# Fitting an Antibody to the 14 kDa Subunit of Replication Protein A

The surface our antibody covers on the 14 kDa subunit of replication protein A is a patch of strands and loops, where lysines, a histidine and a proline lie near a run of acidic residues. The binder is an Fv, a pair of heavy and light variable domains, numbered sequentially along each chain.

Target: MVDMMDLPRSRINAGMLAQFIDKPVCFVGRLEKIHPTGKMFILSDGEGKNGTIELMEPLDEEISGIVEVVGRVTAKATILCTSYVQFKEDSHPFDLGLYNEAVKIIHDFPQFYPLGIVQHD

Starting design: VH: EVQLVESGGGLVQPGRSLRLSCAASGFTFRTAIMNWVRQAPGKGLEWVSGIDPYGGSTSYADSVQGRFTISRDNGKNSLYLQMNSLRAEDTALYFCAKDRLYKGGGYAMAVWGQGTMVTVSS VL: QSELTQPRSVSGSPGQSVTISCTGSSSNMGDENLVHWYQQHPGKAPKLLISGNNYRPSGVPDRFSGSKSGNTASLTISGLQAEDEADYYCQSFDDDKDVYVFGTGTDVTVL

Here is the predicted structure of the unmutated complex.
Amino acid sequence: MVDMMDLPRSRINAGMLAQFIDKPVCFVGRLEKIHPTGKMFILSDGEGKNGTIELMEPLDEEISGIVEVVGRVTAKATILCTSYVQFKEDSHPFDLGLYNEAVKIIHDFPQFYPLGIVQHD
Amino acid sequence: EVQLVESGGGLVQPGRSLRLSCAASGFTFRTAIMNWVRQAPGKGLEWVSGIDPYGGSTSYADSVQGRFTISRDNGKNSLYLQMNSLRAEDTALYFCAKDRLYKGGGYAMAVWGQGTMVTVSS
Amino acid sequence: QSELTQPRSVSGSPGQSVTISCTGSSSNMGDENLVHWYQQHPGKAPKLLISGNNYRPSGVPDRFSGSKSGNTASLTISGLQAEDEADYYCQSFDDDKDVYVFGTGTDVTVL
Repeated sequence: MVDMMDLPRSRINAGMLAQFIDKPVCFVGRLEKIHPTGKMFILSDGEGKNGTIELMEPLDEEISGIVEVVGRVTAKATILCTSYVQFKEDSHPFDLGLYNEAVKIIHDFPQFYPLGIVQHD
Repeated sequence: EVQLVESGGGLVQPGRSLRLSCAASGFTFRTAIMNWVRQAPGKGLEWVSGIDPYGGSTSYADSVQGRFTISRDNGKNSLYLQMNSLRAEDTALYFCAKDRLYKGGGYAMAVWGQGTMVTVSS
Repeated sequence: QSELTQPRSVSGSPGQSVTISCTGSSSNMGDENLVHWYQQHPGKAPKLLISGNNYRPSGVPDRFSGSKSGNTASLTISGLQAEDEADYYCQSFDDDKDVYVFGTGTDVTVL
């Protein structure tokens, strides 16, 4: 047992949200929609499926592009965000499709990848 | 300086089509939330359509749903409104507007063009 | 078509205060909704005056203030000046219909 005590976050995609209700997660996606209050936005994952992100405090910066969200899945299968990071736009864009394949492998083979030991920035 | 310039308005018969353009400059267009707002002569403001950054979600007022299509060309810094099946009640000055996030206050339409006039008449 | 309700016109003398109301429903003017205010002089494009119920963007005089309580927002112009003569619109977002909604507009006259 590799014990990185209390590593509570699983990396997931939108298709996994219903399985992770009340659990801490990490979700990476492309910004699709911003609610005008700045309290909610929608990310699409590497399969083009949407996850809804709810914020405890309204946005205080404009967001775009690829966003990584850490939070807890709500009973409505949305993510209540505790923090987020915007990926920088540069000449080496983030491969969301490849990231999504890694997420699926981690969850399909838990005997080799317990608790999301694979890191990805 | 941030600038929005609308064009493509004119006189057109009912049932015909017209395409409006909005040329944007002075900001990173592809990351901006953009809207079309119209104002009939002597009347108030009516929101028509909006589009999220890059070409994400689009949205429409009930009065234009199914007839109008908002789009953007991020390579040309341009916003478009394709208006099909035009009716007399579509006669209005059409504004292009850019949203800005205000801390604690959400997104509001911070920058407006001067508008392009569309007249739908027999 | 949803609209926010404003008085058709208000008037005041220079130096007085006027208040413009903007009333909606729980889906567009409830506790979680934000209201913005725009000023429009004749023949000109609208200009953002107040965002997020009560925030003044840079360049807007402090005689303009906004508030919101219940399903009603208010714009107050204190110390009314001649250049304040214009049309004023409130605007919000309707969560049920997923659309922006403007108010009916208020013509402010300086006597």

Every structure and binding effect we discuss is a computed prediction, and none is a measurement.

## Step 1: Heavy R100→H

Problem: Heavy R100, in CDR-H3, only grazes target E62. Compare the R100→H variant with the starting design: which is predicted to bind more tightly?

Solution: The starting design, by far, so it remains the running best. The variant has no reliable placement on the target. So faint a contact hardly explains this; perhaps arginine supports the loop or complements the acidic surface nearby.

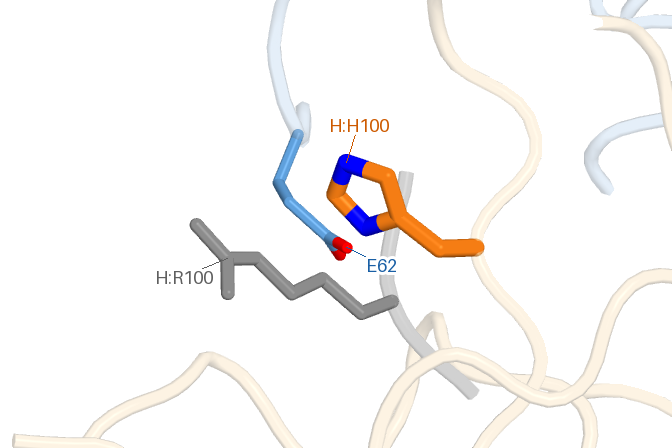
Heavy R100→H beside target E62, with the old side chain gray, the new one orange and target residues blue. Dashes in these pictures mark polar contacts in a single prediction; the text counts only contacts that most of the models share.

## Step 2: Light Y100→V

Problem: Light Y100, in CDR-L3, rests against target P36. Should we expect Y100→V to be a downgrade?

Solution: Yes, a predicted downgrade, so tyrosine stays. Valine keeps no steady contact, probably because it is too short to reach the proline ring.

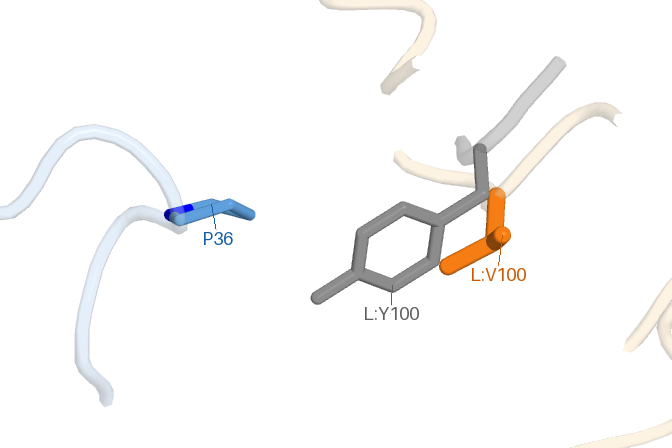
Light Y100→V beside target P36.

## Step 3: Heavy G56→L

Problem: Heavy G56, in CDR-H2, brushes target E32. Would G56→L make a stronger or a weaker predicted binder?

Solution: Far weaker, the prediction says, and we discard the swap. No dependable bound arrangement emerges, leaving the cause uncertain. A greasy side chain may be a poor match for this charged neighbourhood.

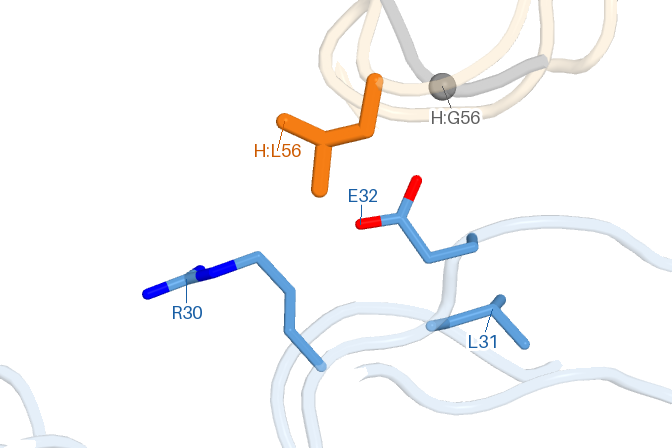
Heavy G56→L with target R30, L31 and E32.

## Step 4: Heavy Y107→V

Problem: Heavy Y107, in CDR-H3, lies against target I34 and P36 and shares a backbone-to-backbone hydrogen bond with that proline. Is Y107→V harmful or helpful?

Solution: Very harmful, as computed, so we keep tyrosine. The variant cannot be placed with confidence. Valine has the same backbone atoms, which suggests that the broad ring is what seats this loop.

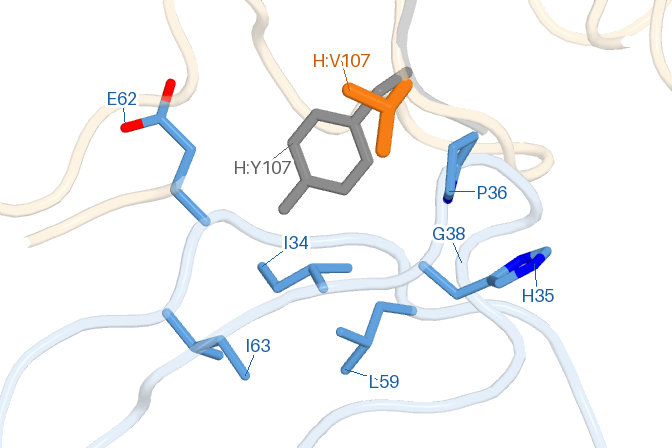
Heavy Y107→V among target residues including I34, H35 and P36.

## Step 5: Light D98→A

Problem: Light D98, in CDR-L3, forms a salt bridge with target K33. Where does D98→A land relative to the running best?

Solution: Far below it in predicted binding, and aspartate stays. The variant's position on the target is uncertain. Removing a negative charge near the lysine is a plausible cause, though the loop's shape could also suffer.

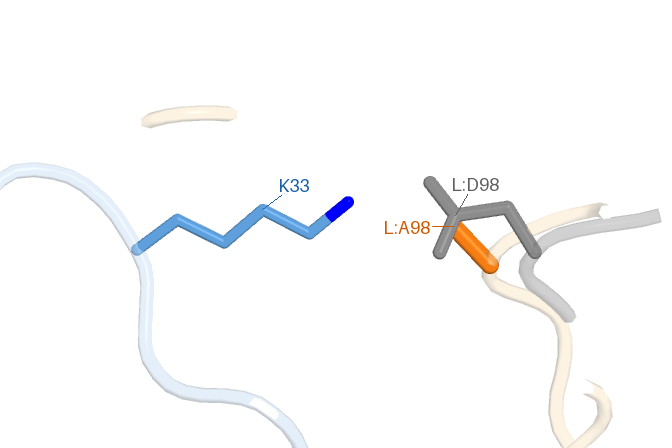
Light D98→A near target K33, with the variant laid onto the earlier design's pose.

## Step 6: Heavy D52→Y

Problem: Heavy D52, in CDR-H2, leans on target K33 and hydrogen-bonds to the backbone of target I34. Compare D52→Y with the running best: which is expected to bind more tightly?

Solution: The variant, by a large predicted margin, and it becomes the running best. Tyrosine keeps a hydrogen bond to that backbone while spreading across target E32, K33 and I34. Heavy I33 and P53 lose contact with target I34, and the proline now meets target S64. The gain likely comes from a ring that covers more of the strand yet still offers a polar tip.

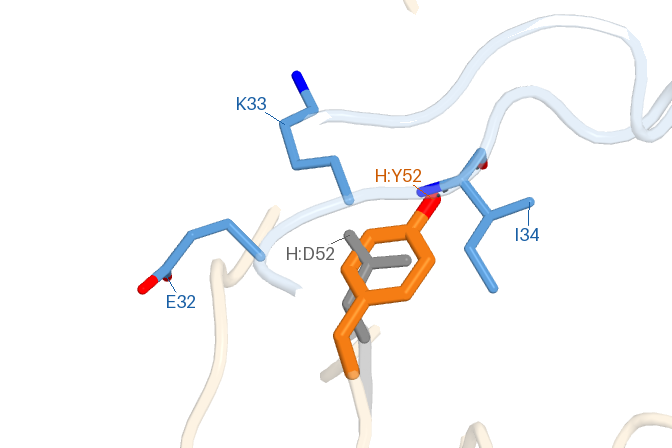
Heavy D52→Y with target E32, K33 and I34.

## Step 7: Heavy G56→R

Problem: With heavy Y52 in place, heavy G56 lightly touches target L31 and E32. Should G56→R be considered a downgrade?

Solution: No, a predicted upgrade, and we carry it forward. Arginine lies against target R30 and E32, forming a salt bridge with the glutamate. That pairing seems to outweigh the like charge of target R30 and the contacts lost elsewhere: heavy Y54 against target G65, the backbone-to-backbone bond of heavy S57 with target E32, and the bridge from light D98 to target K33. That last bridge alone, then, may not explain step 5.

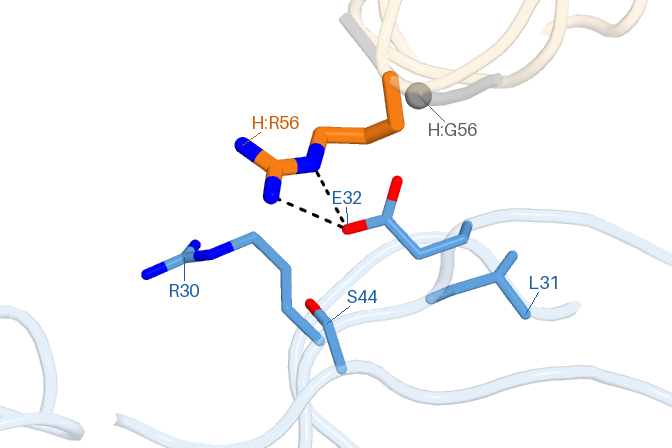
Heavy G56→R with target R30, L31, E32 and S44.

## Step 8: Heavy G105→Q

Problem: Heavy G105, in CDR-H3, has no lasting contact with the target. Would G105→Q be modelled as a stronger or a weaker candidate?

Solution: Neither; it seems equivalent, and glycine stays. Glutamine finds no steady partner either, which probably explains the tie, although heavy I33 regains its contact with target I34.

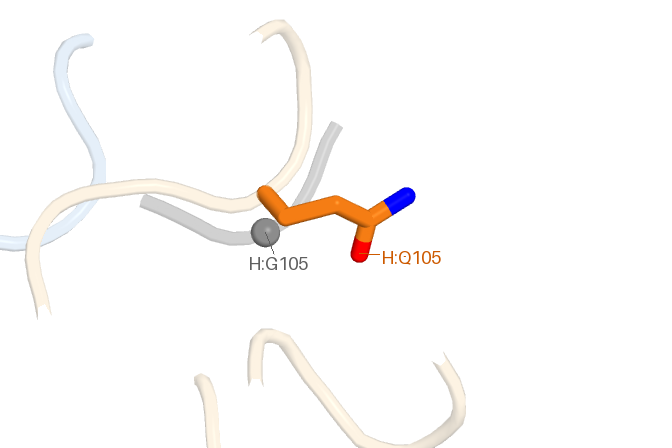
Heavy G105→Q, with no target residue near enough to draw.

## Step 9: Heavy R56→I

Problem: Heavy R56 touches target R30 and pairs its charge with target E32. Is R56→I harmful or helpful?

Solution: Harmful, by prediction, so arginine remains. Isoleucine still touches both residues, and heavy Y54 recovers target G65, but the salt bridge is gone. We can infer that arginine's charge adds something that bulk alone does not.

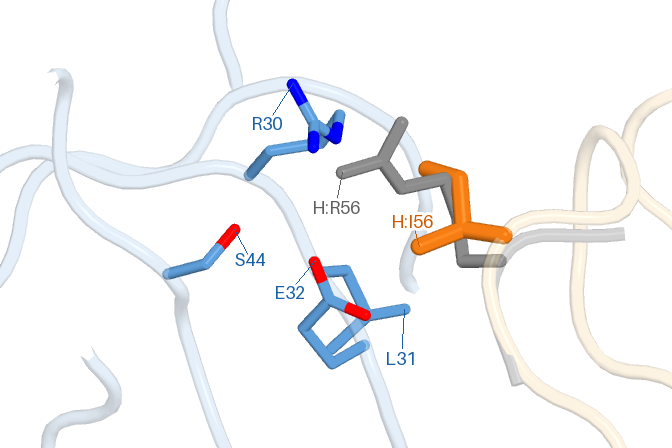
Heavy R56→I with target R30, L31, E32 and S44.

## Step 10: Heavy P53→A

Problem: Heavy P53, in CDR-H2, nestles against target L31 and S64. Where does P53→A land relative to the running best?

Solution: Far below it, as modelled, and we keep proline. Alanine merely skims target S64. Heavy Y54 loses that serine and heavy S57 loses target K33, although light D98 bridges to the lysine again. Proline probably supplies both packing and the stiffness that positions its neighbours.

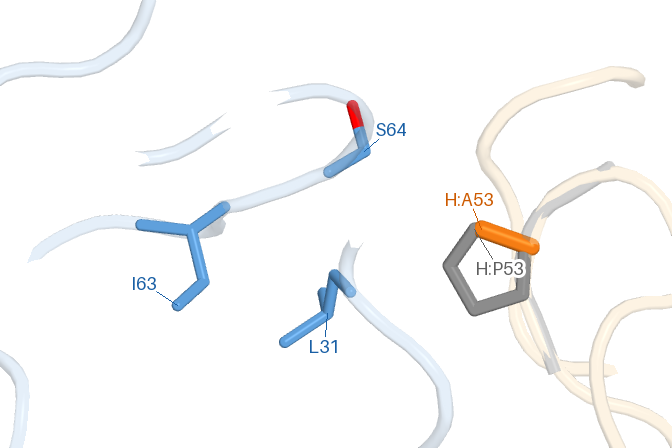
Heavy P53→A with target L31, I63 and S64.

## Step 11: Heavy K103→R

Problem: Heavy K103, in CDR-H3, sits against target D60. Between K103→R and the running best, which has the tighter predicted binding?

Solution: Neither; they look equivalent, and lysine stays. Arginine holds no consistent contact, so the touch on target D60 appears to contribute little.

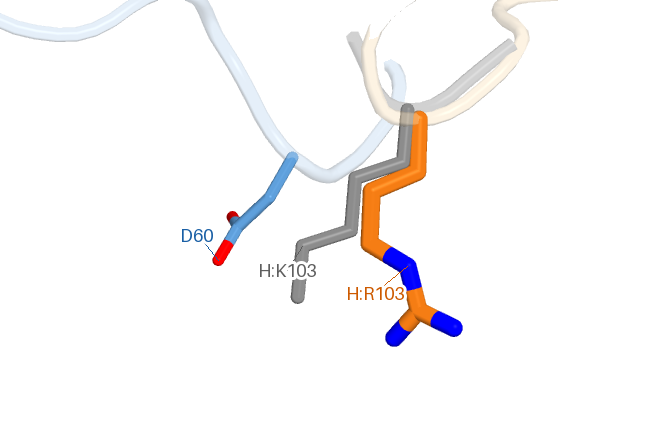
Heavy K103→R beside target D60.

## Step 12: Light L34→I

Problem: Light L34, in CDR-L1, presses on target T37. We would like to know whether L34→I counts as a downgrade.

Solution: No, the prediction is essentially a lateral move, and we retain leucine. Isoleucine meets the same threonine, and light D98 regains its bridge to target K33. Either of these similarly sized nonpolar side chains seems to serve.

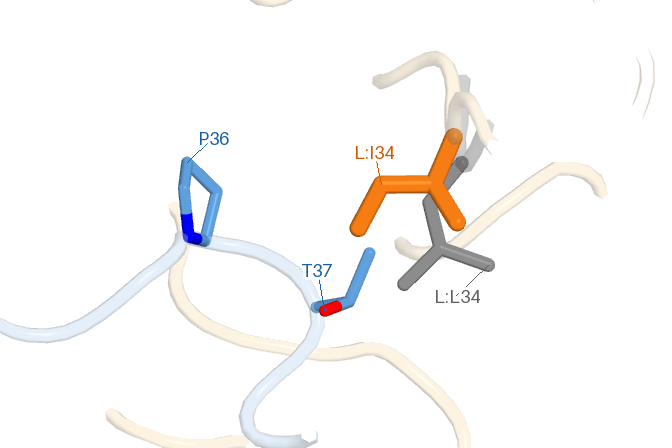
Light L34→I with target P36 and T37.

## Step 13: Heavy S57→F

Problem: Heavy S57, in CDR-H2, hydrogen-bonds to both the backbone and the side chain of target E32 and touches target K33. Would you expect S57→F to be a stronger or a weaker candidate?

Solution: Much weaker, as computed, so serine stays. Phenylalanine lies against both residues but makes neither hydrogen bond. Heavy P53 loses target L31, while heavy Y54 regains target G65 and light D98 its bridge to target K33. Apparently a bulky ring cannot replace a small, well-placed hydroxyl.

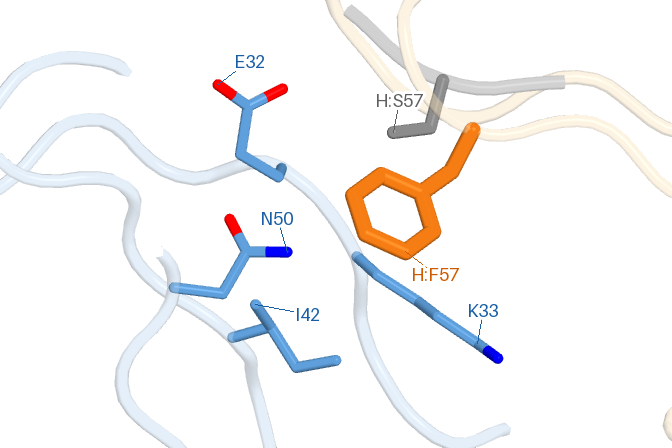
Heavy S57→F with target E32, K33, I42 and N50.

## Step 14: Light D95→I

Problem: Light D95, in CDR-L3, hydrogen-bonds to target H35. Is D95→I harmful or helpful?

Solution: Harmful, the prediction suggests, and aspartate remains. Isoleucine scarcely reaches the histidine, and heavy S57 slips off target K33, though light D98 renews its salt bridge there. The likely cost is leaving the histidine without its polar partner.

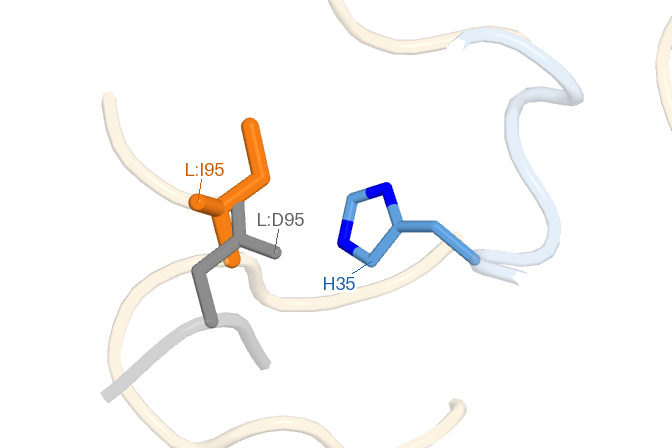
Light D95→I beside target H35.

## What this target wants

The overall best carries heavy D52→Y and heavy G56→R. It is predicted to bind far better than the start, and its modelled interface is confident.

Final design: VH: EVQLVESGGGLVQPGRSLRLSCAASGFTFRTAIMNWVRQAPGKGLEWVSGIYPYGRSTSYADSVQGRFTISRDNGKNSLYLQMNSLRAEDTALYFCAKDRLYKGGGYAMAVWGQGTMVTVSS VL: QSELTQPRSVSGSPGQSVTISCTGSSSNMGDENLVHWYQQHPGKAPKLLISGNNYRPSGVPDRFSGSKSGNTASLTISGLQAEDEADYYCQSFDDDKDVYVFGTGTDVTVL

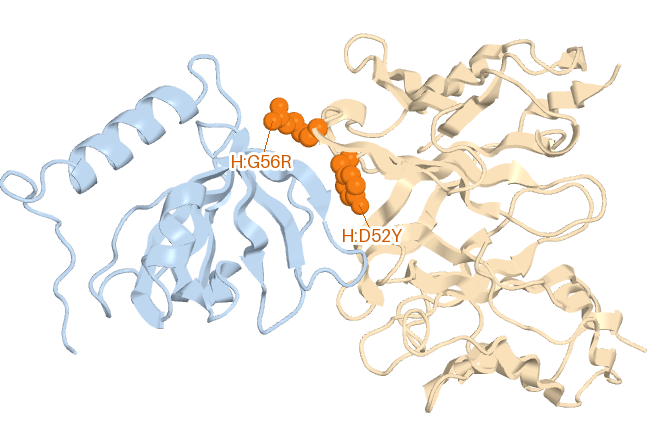
The whole final complex, target pale blue and binder pale orange, with heavy Y52 and R56 as orange spheres.

The predictions favor a CDR-H2 closely fitted to the target strand from R30 to I34: a hydrogen-bonding aromatic at heavy 52, proline at heavy 53, arginine at heavy 56 to pair with target E32, and a small hydroxyl at heavy 57. Around target P36 they favor aromatic rings at heavy 107 and light 100, and near target H35 and K33, aspartates at light 95 and 98.

Other contacts in the final model remain untested. These include heavy L101 along target L59 to E62, heavy R30 and Y54 with target E89, light E32 with target K39, and light F93 on target H35 and P36. Heavy 103, heavy 105 and light 34 each tolerate the swap tried there.

The predictions argue against shrinking the rings around target P36, giving up heavy P53, putting histidine in place of heavy R100, or trading polar partners for purely hydrophobic side chains. In these steps, added bulk pays only when it comes with a hydrogen bond or a complementary charge.